# Design review: a minibinder against shikimate kinase

The target is shikimate kinase from Bacteroidota: MNKVYLIGFMGVGKSSIGKKLAQELGYNFIDLDDAFEKKYKISIHRFFEKYGEELFRELEYQLLTSTFKISNVVVATGGGTVCYHDAMGQMNLNGLTVYLKMPVGGIVERLKNVQRKRPLITGKNETELLNTIIERLDNRLPYYQMAGITLDVIDIDMTELVERIKKEHNE

The starting design is an 85-residue minibinder: NKKIKNKFILFLFILAADYDPEKIRKKIKKKKFSPVARKIIKDFLDEVEKDPDKYGDQLDIDDKELDKVTQADVDALRDIVKEAQ

This is the structural model for those sequences.
């Protein structure tokens, strides 16, 4: 029952923020993407290539729902998790959702750094990447905005966040 | 069709991740599957046993064979998943 779901676009720091939050709460931490890759012994990128996004979202949702019975956990979700299978509705029923918001410019900078280390999008210039991010974010924003708490990742007050969560969980 | 193939693969991954391959083989033997479905399931379980840390990445299912999987095959596999839960 005591459960926190972190949602937000790729690159906003859900895993690092989630680990710190879990440590401060005395909770366990699950990164849903890492859990997927560990359970099915394949990277998400490879899974998309071999089996497609639709099947990924089916298995991802199965994995998400397996967390609903776990207590004292912080779960970092994938950037697109919220858009499928009524995931936001179910997470809101089973725990506290926290949207980690980052300005588009910050997201672009984070994804450019990932592209330099691991080219993820071949043939896209910076303008094309920016437009892709804006479009994806616009499509996902209605789901992110269903979160119980919204935080700007630039201005996170971890002590205040921990206190808000403990109050919600009657700790 | 795509829904049949997706459901078949979905149930294979659920079985591989959560259940003992030897017990699954016994359940497979008791169900009616097309010859192509039996081959795919056997190859999948063999890979899980051979390399349990990389089975998802190492598995190579022929798309043309997968196209031959039937709704009856999917239904039989679904029943095994439900029985295992």

The site is largely helical. Target residues Tyr40, Phe47, Tyr51, Leu55 and Leu59 form a hydrophobic patch, bordered by the acidic Glu54 and Glu58 and the basic Lys39, Lys41, Arg46 and Lys50.

The binder's first helix lays Ile9, Leu10, Phe13 and Ala17 on this patch, while its Lys7 and Asp18 form salt bridges with target Glu58 and Lys39, respectively. A binder loop carrying Tyr55 and Asp57 runs beside target Lys41 and Ile42. Every structure and binding outcome described here is a computational prediction, not a measurement.

Each candidate mutates the parent sequence, meaning the best binder so far.

## 1. K2Y, F13I and D53Y

The candidate combining K2Y, F13I and D53Y is predicted to bind worse and is set aside. Binder Phe13 sits against target Tyr40, Phe47, Tyr51 and Leu59. Isoleucine keeps the aromatic partners but leaves Leu59 to binder Ile14. In the loop, binder Gly56 gains a hydrogen bond to target Tyr51, while Asp57 loses its backbone pairing with target Lys41. Positions 2 and 53 make little contact before or after, so the lost ring is a plausible cause, though it is not tested alone.

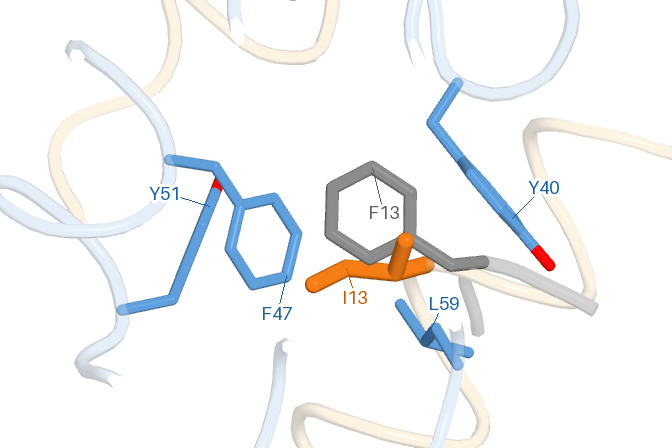
F13I beside target Tyr40, Phe47, Tyr51 and Leu59, with the old side chain gray, the new one orange and target residues blue. These views use one predicted model apiece and draw its polar contacts as dashes; some don't hold up in repeat predictions, and the text doesn't count them.

## 2. Y55W

Y55W, in the binder loop, is predicted to be highly advantageous. Tyrosine rests against target Tyr40 and Lys41 and hydrogen-bonds to the backbone of target Lys39. Tryptophan gives up that bond but keeps both packing partners. Its broader ring probably covers the target's tyrosine and the hydrocarbon stem of the lysine more fully. Trp55 joins the parent sequence.

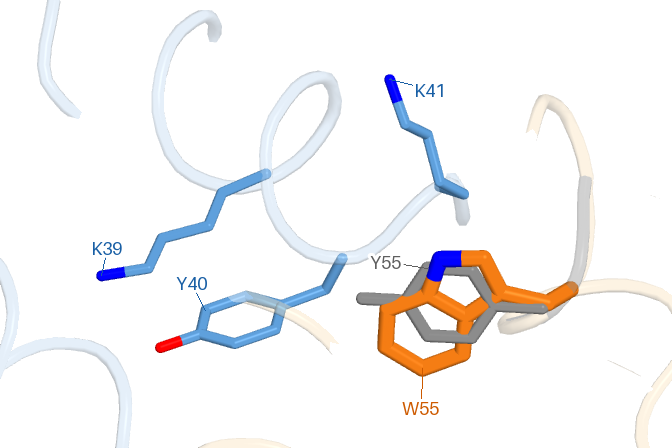
Y55W with target Lys39, Tyr40 and Lys41.

## 3. L10M

The helix mutation L10M is predicted to be tolerated, without benefit, and is not kept. Leucine contacts target Leu55, Glu58 and Leu59; methionine retains the last two. Binder Lys2 also gains a salt bridge to target Glu54. A flexible hydrophobic side chain seems an adequate substitute here.

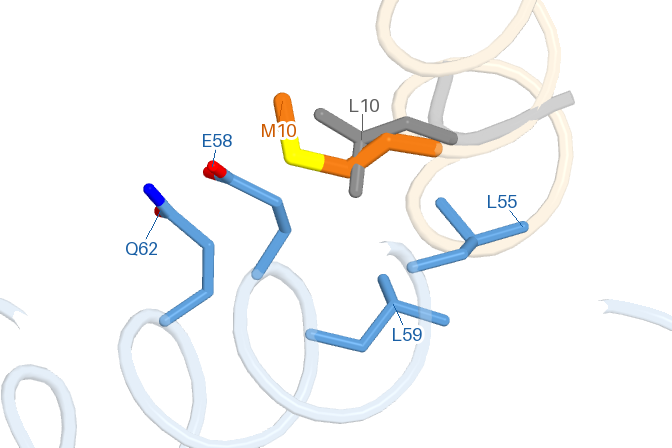
L10M near target Leu55, Glu58, Leu59 and Gln62.

## 4. Q58H

Q58H leaves predicted binding essentially unchanged. Binder Gln58, in the loop, only grazes target Lys50, and histidine finds no lasting partner, so there appears to be little to lose. The parent sequence keeps glutamine.

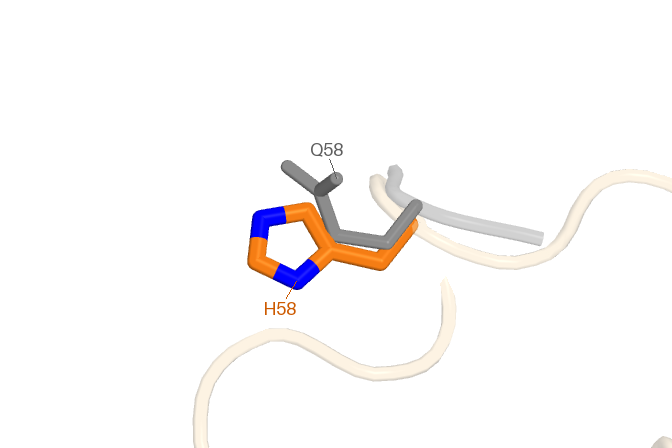
Q58H, with no target residue close enough to be drawn.

## 5. W55I

With W55I, the design is predicted to bind far worse. Where tryptophan lies against target Tyr40 and Lys41, the isoleucine variant cannot be placed reliably on the target, leaving no new contacts to interpret. A short, branched side chain presumably cannot replace a flat aromatic surface, even though it is hydrophobic. Trp55 stays.

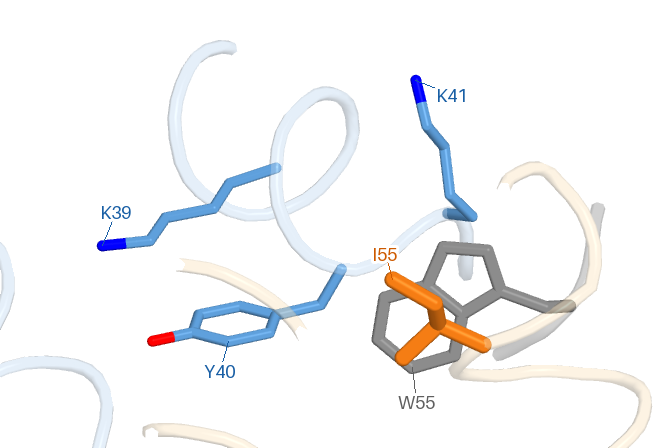
W55I alongside target Lys39, Tyr40 and Lys41.

## 6. I9M, L10M and Q58K

Together, I9M, L10M and Q58K are predicted to be advantageous, and all three enter the parent sequence. Binder Met9 keeps isoleucine's contacts with target Tyr51 and Leu55. Met10 retains target Glu58 and Leu59 but loses Leu55, and binder Lys58 has no stable partner.

Elsewhere on the helix, binder Asn6 gains a hydrogen bond to target Glu54, Phe13 reaches target Leu55, and Ile14 reaches target Leu59. The flexible methionines may let the helix settle more snugly. Because L10M alone is neutral, the gain probably involves one of the other mutations or the combination.

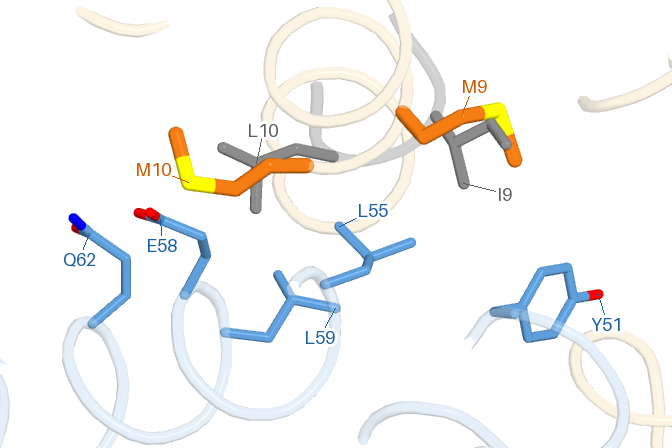
L10M and I9M among target Tyr51, Leu55, Glu58, Leu59 and Gln62.

## 7. W55Y

The reversion W55Y is predicted to bind worse and is dropped. Tyrosine restores the hydrogen bond to the target Lys39 backbone and still contacts Tyr40 and Lys41, while binder Met9 loses contact with target Tyr51. In this background too, ring area appears to matter more than the hydrogen bond.

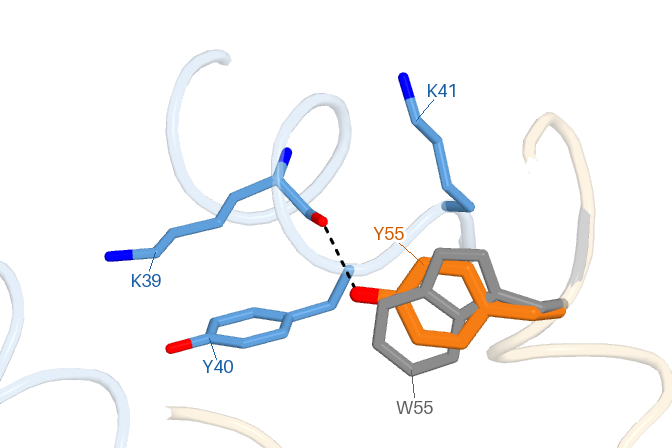
W55Y with target Lys39, Tyr40 and Lys41.

## 8. I14P, K54P and W55D

Combining I14P, K54P and W55D is predicted to be severely damaging. In the parent sequence, which is retained, Ile14 contacts target Leu59 and Gln62, Lys54 brushes target Lys41, and Trp55 covers target Tyr40 and Lys41. The candidate has no dependable bound arrangement. Proline may disrupt the helix or constrain the loop, and aspartate replaces the aromatic ring with a charge, but these effects cannot be separated.

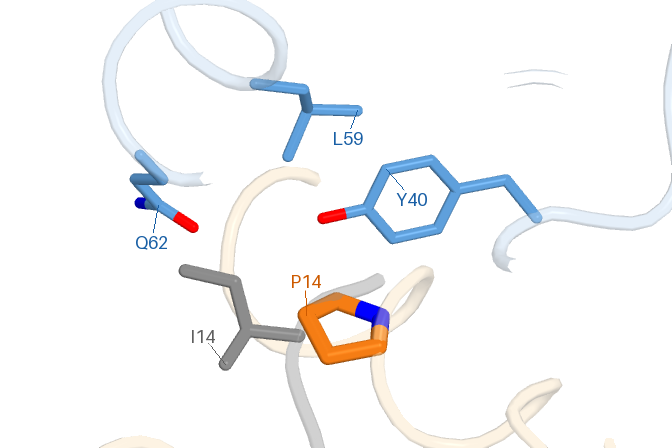
I14P near target Tyr40, Leu59 and Gln62.

## 9. N6G, A17L and D57Y

The candidate carrying N6G, A17L and D57Y is predicted to bind much worse and is discarded. Binder Gly6 loses asparagine's hydrogen bond to target Glu54, while Leu17 puts more bulk against alanine's partners, target Lys39 and Tyr40.

Binder Tyr57 lies against target Lys41, Ile42 and Arg46 and hydrogen-bonds to the Ser43 backbone. It keeps the bond to target Lys50 but forfeits aspartate's salt bridge with Arg46 and backbone pairing with Lys41. The salt bridges from binder Lys7 and Asp18 also disappear, as does the backbone bond between binder Gly56 and target Tyr40. Such widespread losses suggest a shifted binder, with no single mutation identifiable as the cause.

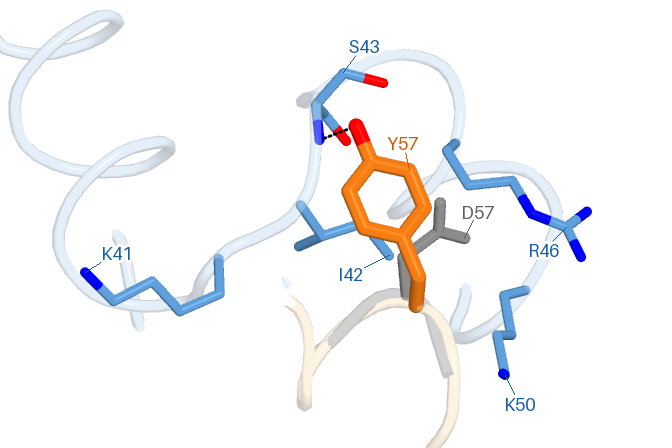
D57Y among target Lys41, Ile42, Ser43, Arg46 and Lys50.

## 10. K54H

K54H is predicted to be neutral and is not adopted. Although this loop position neighbors binder Trp55, both lysine and histidine only skim target Lys41.

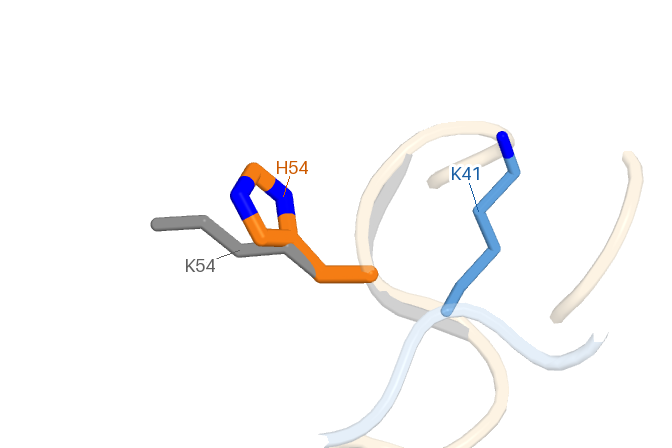
K54H beside target Lys41.

## 11. N6Q, A17L and D53G

N6Q, A17L and D53G together are predicted to be highly damaging, so the parent sequence stands. Binder Gln6 preserves the hydrogen bond to target Glu54 and adds packing there, position 53 remains marginal, and Leu17 still meets target Lys39 and Tyr40. The bridge from binder Lys7 to target Glu58 is lost.

These modest contact changes do not readily explain so large a drop. A17L is shared with candidate 9, hinting that leucine crowds a space suited to alanine, although Gly53 could also loosen the loop.

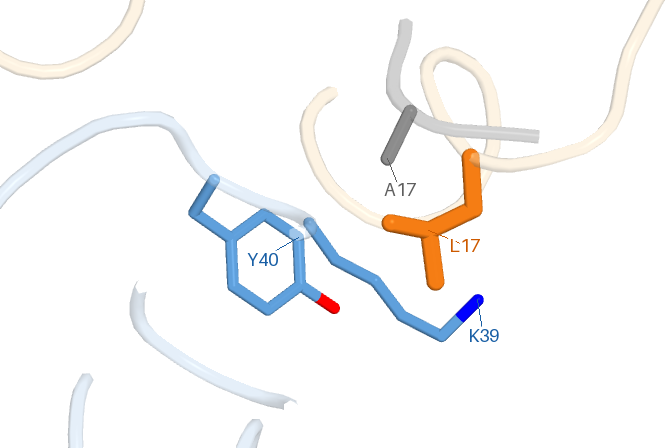
A17L against target Lys39 and Tyr40.

## 12. K2H, I14T and D18S

Predicted binding stays about level with K2H, I14T and D18S, and none is carried forward. On the binder helix, His2 turns a fleeting contact with target Glu54 into a hydrogen bond. Thr14 trades packing against target Leu59 and Gln62 for a hydrogen bond to Gln62, and Ser18 loses the salt bridge to target Lys39. The gains may offset the losses, or all may be minor.

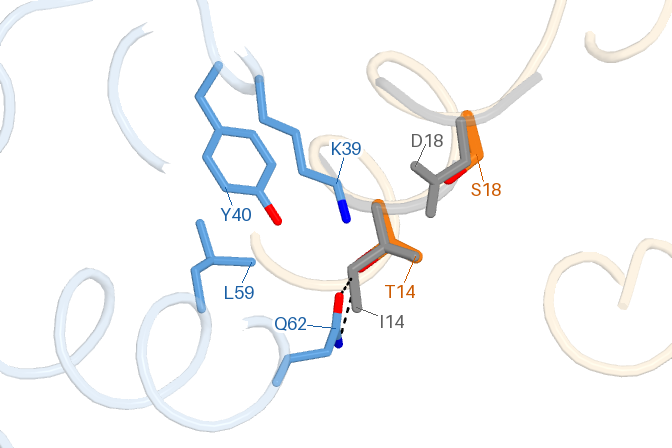
I14T and D18S with target Lys39, Tyr40, Leu59 and Gln62.

## 13. K7H

K7H is predicted to be tolerated. The helix loses its salt bridge to target Glu58, which the shorter, mostly uncharged histidine hardly reaches. This bridge thus seems to contribute little, and its loss alone is unlikely to explain candidates 9 and 11. The parent sequence keeps Lys7.

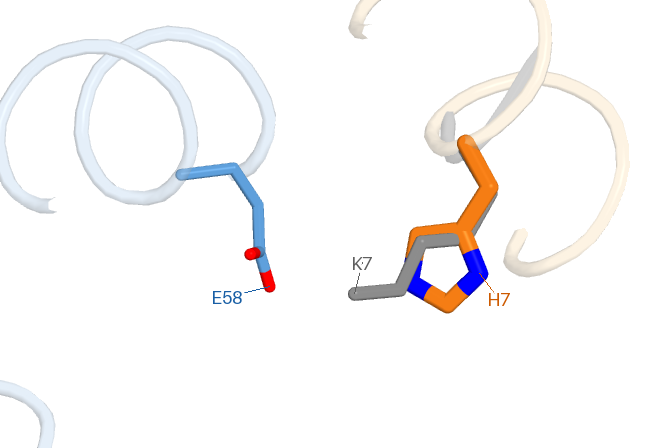
K7H near target Glu58.

## 14. K54I

K54I makes no appreciable difference to predicted binding and is not kept. Like lysine, isoleucine has only glancing contact with target Lys41, apparently finding no surface to bury against.

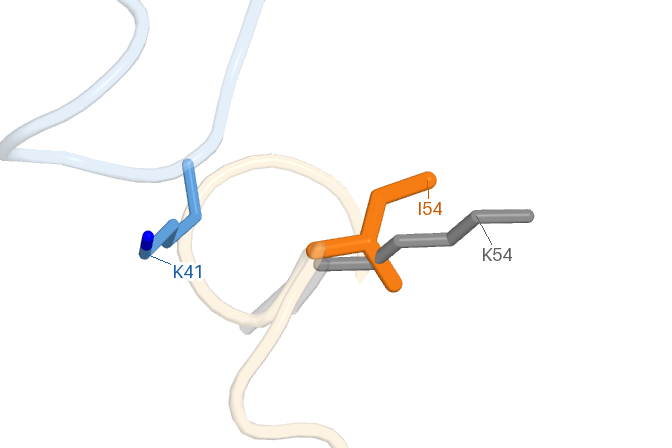
K54I next to target Lys41.

## 15. K54N

With K54N, the candidate is predicted to bind about as well as the parent sequence, which remains in place. The small, polar asparagine has the same faint contact with target Lys41 and adds no hydrogen bond to it.

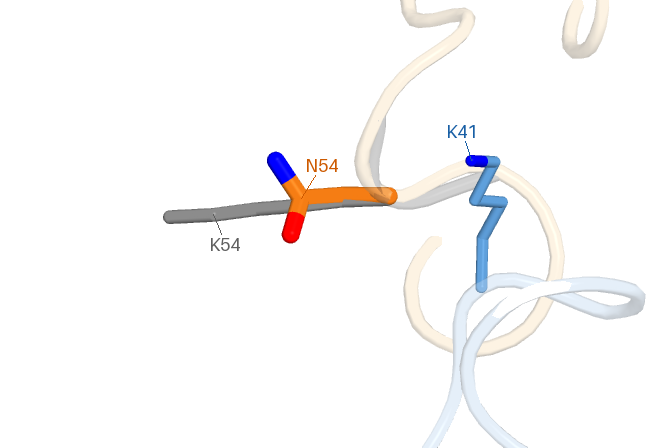
K54N alongside target Lys41.

## 16. K54R

K54R is predicted to be tolerated without gain and is not adopted. Arginine keeps both the positive charge and the marginal contact with target Lys41. Among the residues tried at binder position 54, neither charge nor shape seems to matter.

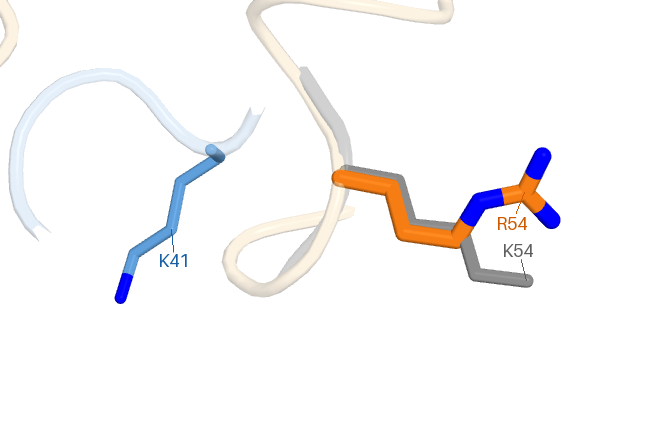
K54R with target Lys41.

## The resulting design and what the target favors

The best design overall is candidate 6, which carries I9M, L10M, Y55W and Q58K. It is predicted to bind far better than the start, with a confidently modelled interface.

Its sequence is: NKKIKNKFMMFLFILAADYDPEKIRKKIKKKKFSPVARKIIKDFLDEVEKDPDKWGDKLDIDDKELDKVTQADVDALRDIVKEAQ

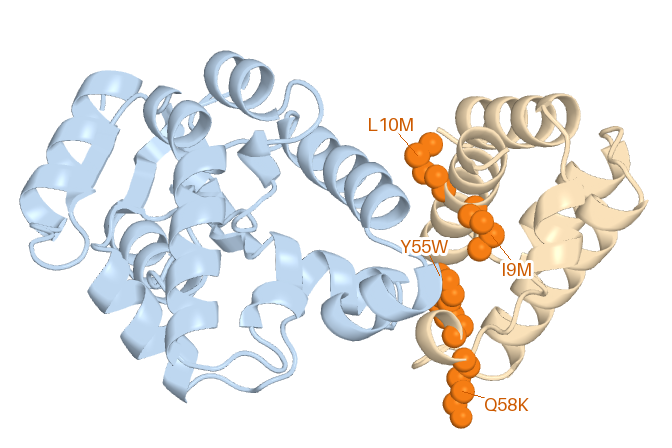
The whole final complex, with the target pale blue, the binder pale orange and side chains that differ from the start as orange spheres.

The predictions favor a large aromatic residue at binder position 55, against target Tyr40 and Lys41. This is the best-isolated preference: tryptophan outperforms tyrosine in two backgrounds, and isoleucine fares far worse than tryptophan.

The other preferences rest on combined mutations and are less certain. On the helix, they are methionines at 9 and 10, phenylalanine at 13 in the target's hydrophobic patch, and a small residue at 17. In the loop, the favored arrangement pairs binder Asp57 with target Arg46, and the backbone of binder Gly56 and Asp57 with that of target Tyr40 and Lys41.

Binder positions 7, 54 and 58 accept the single substitutions tried, and the helix's salt bridges appear individually dispensable. The predictions argue against removing the ring at 55 and, more tentatively, against shrinking Phe13, enlarging Ala17, replacing Asp57 or putting proline in the contact helix.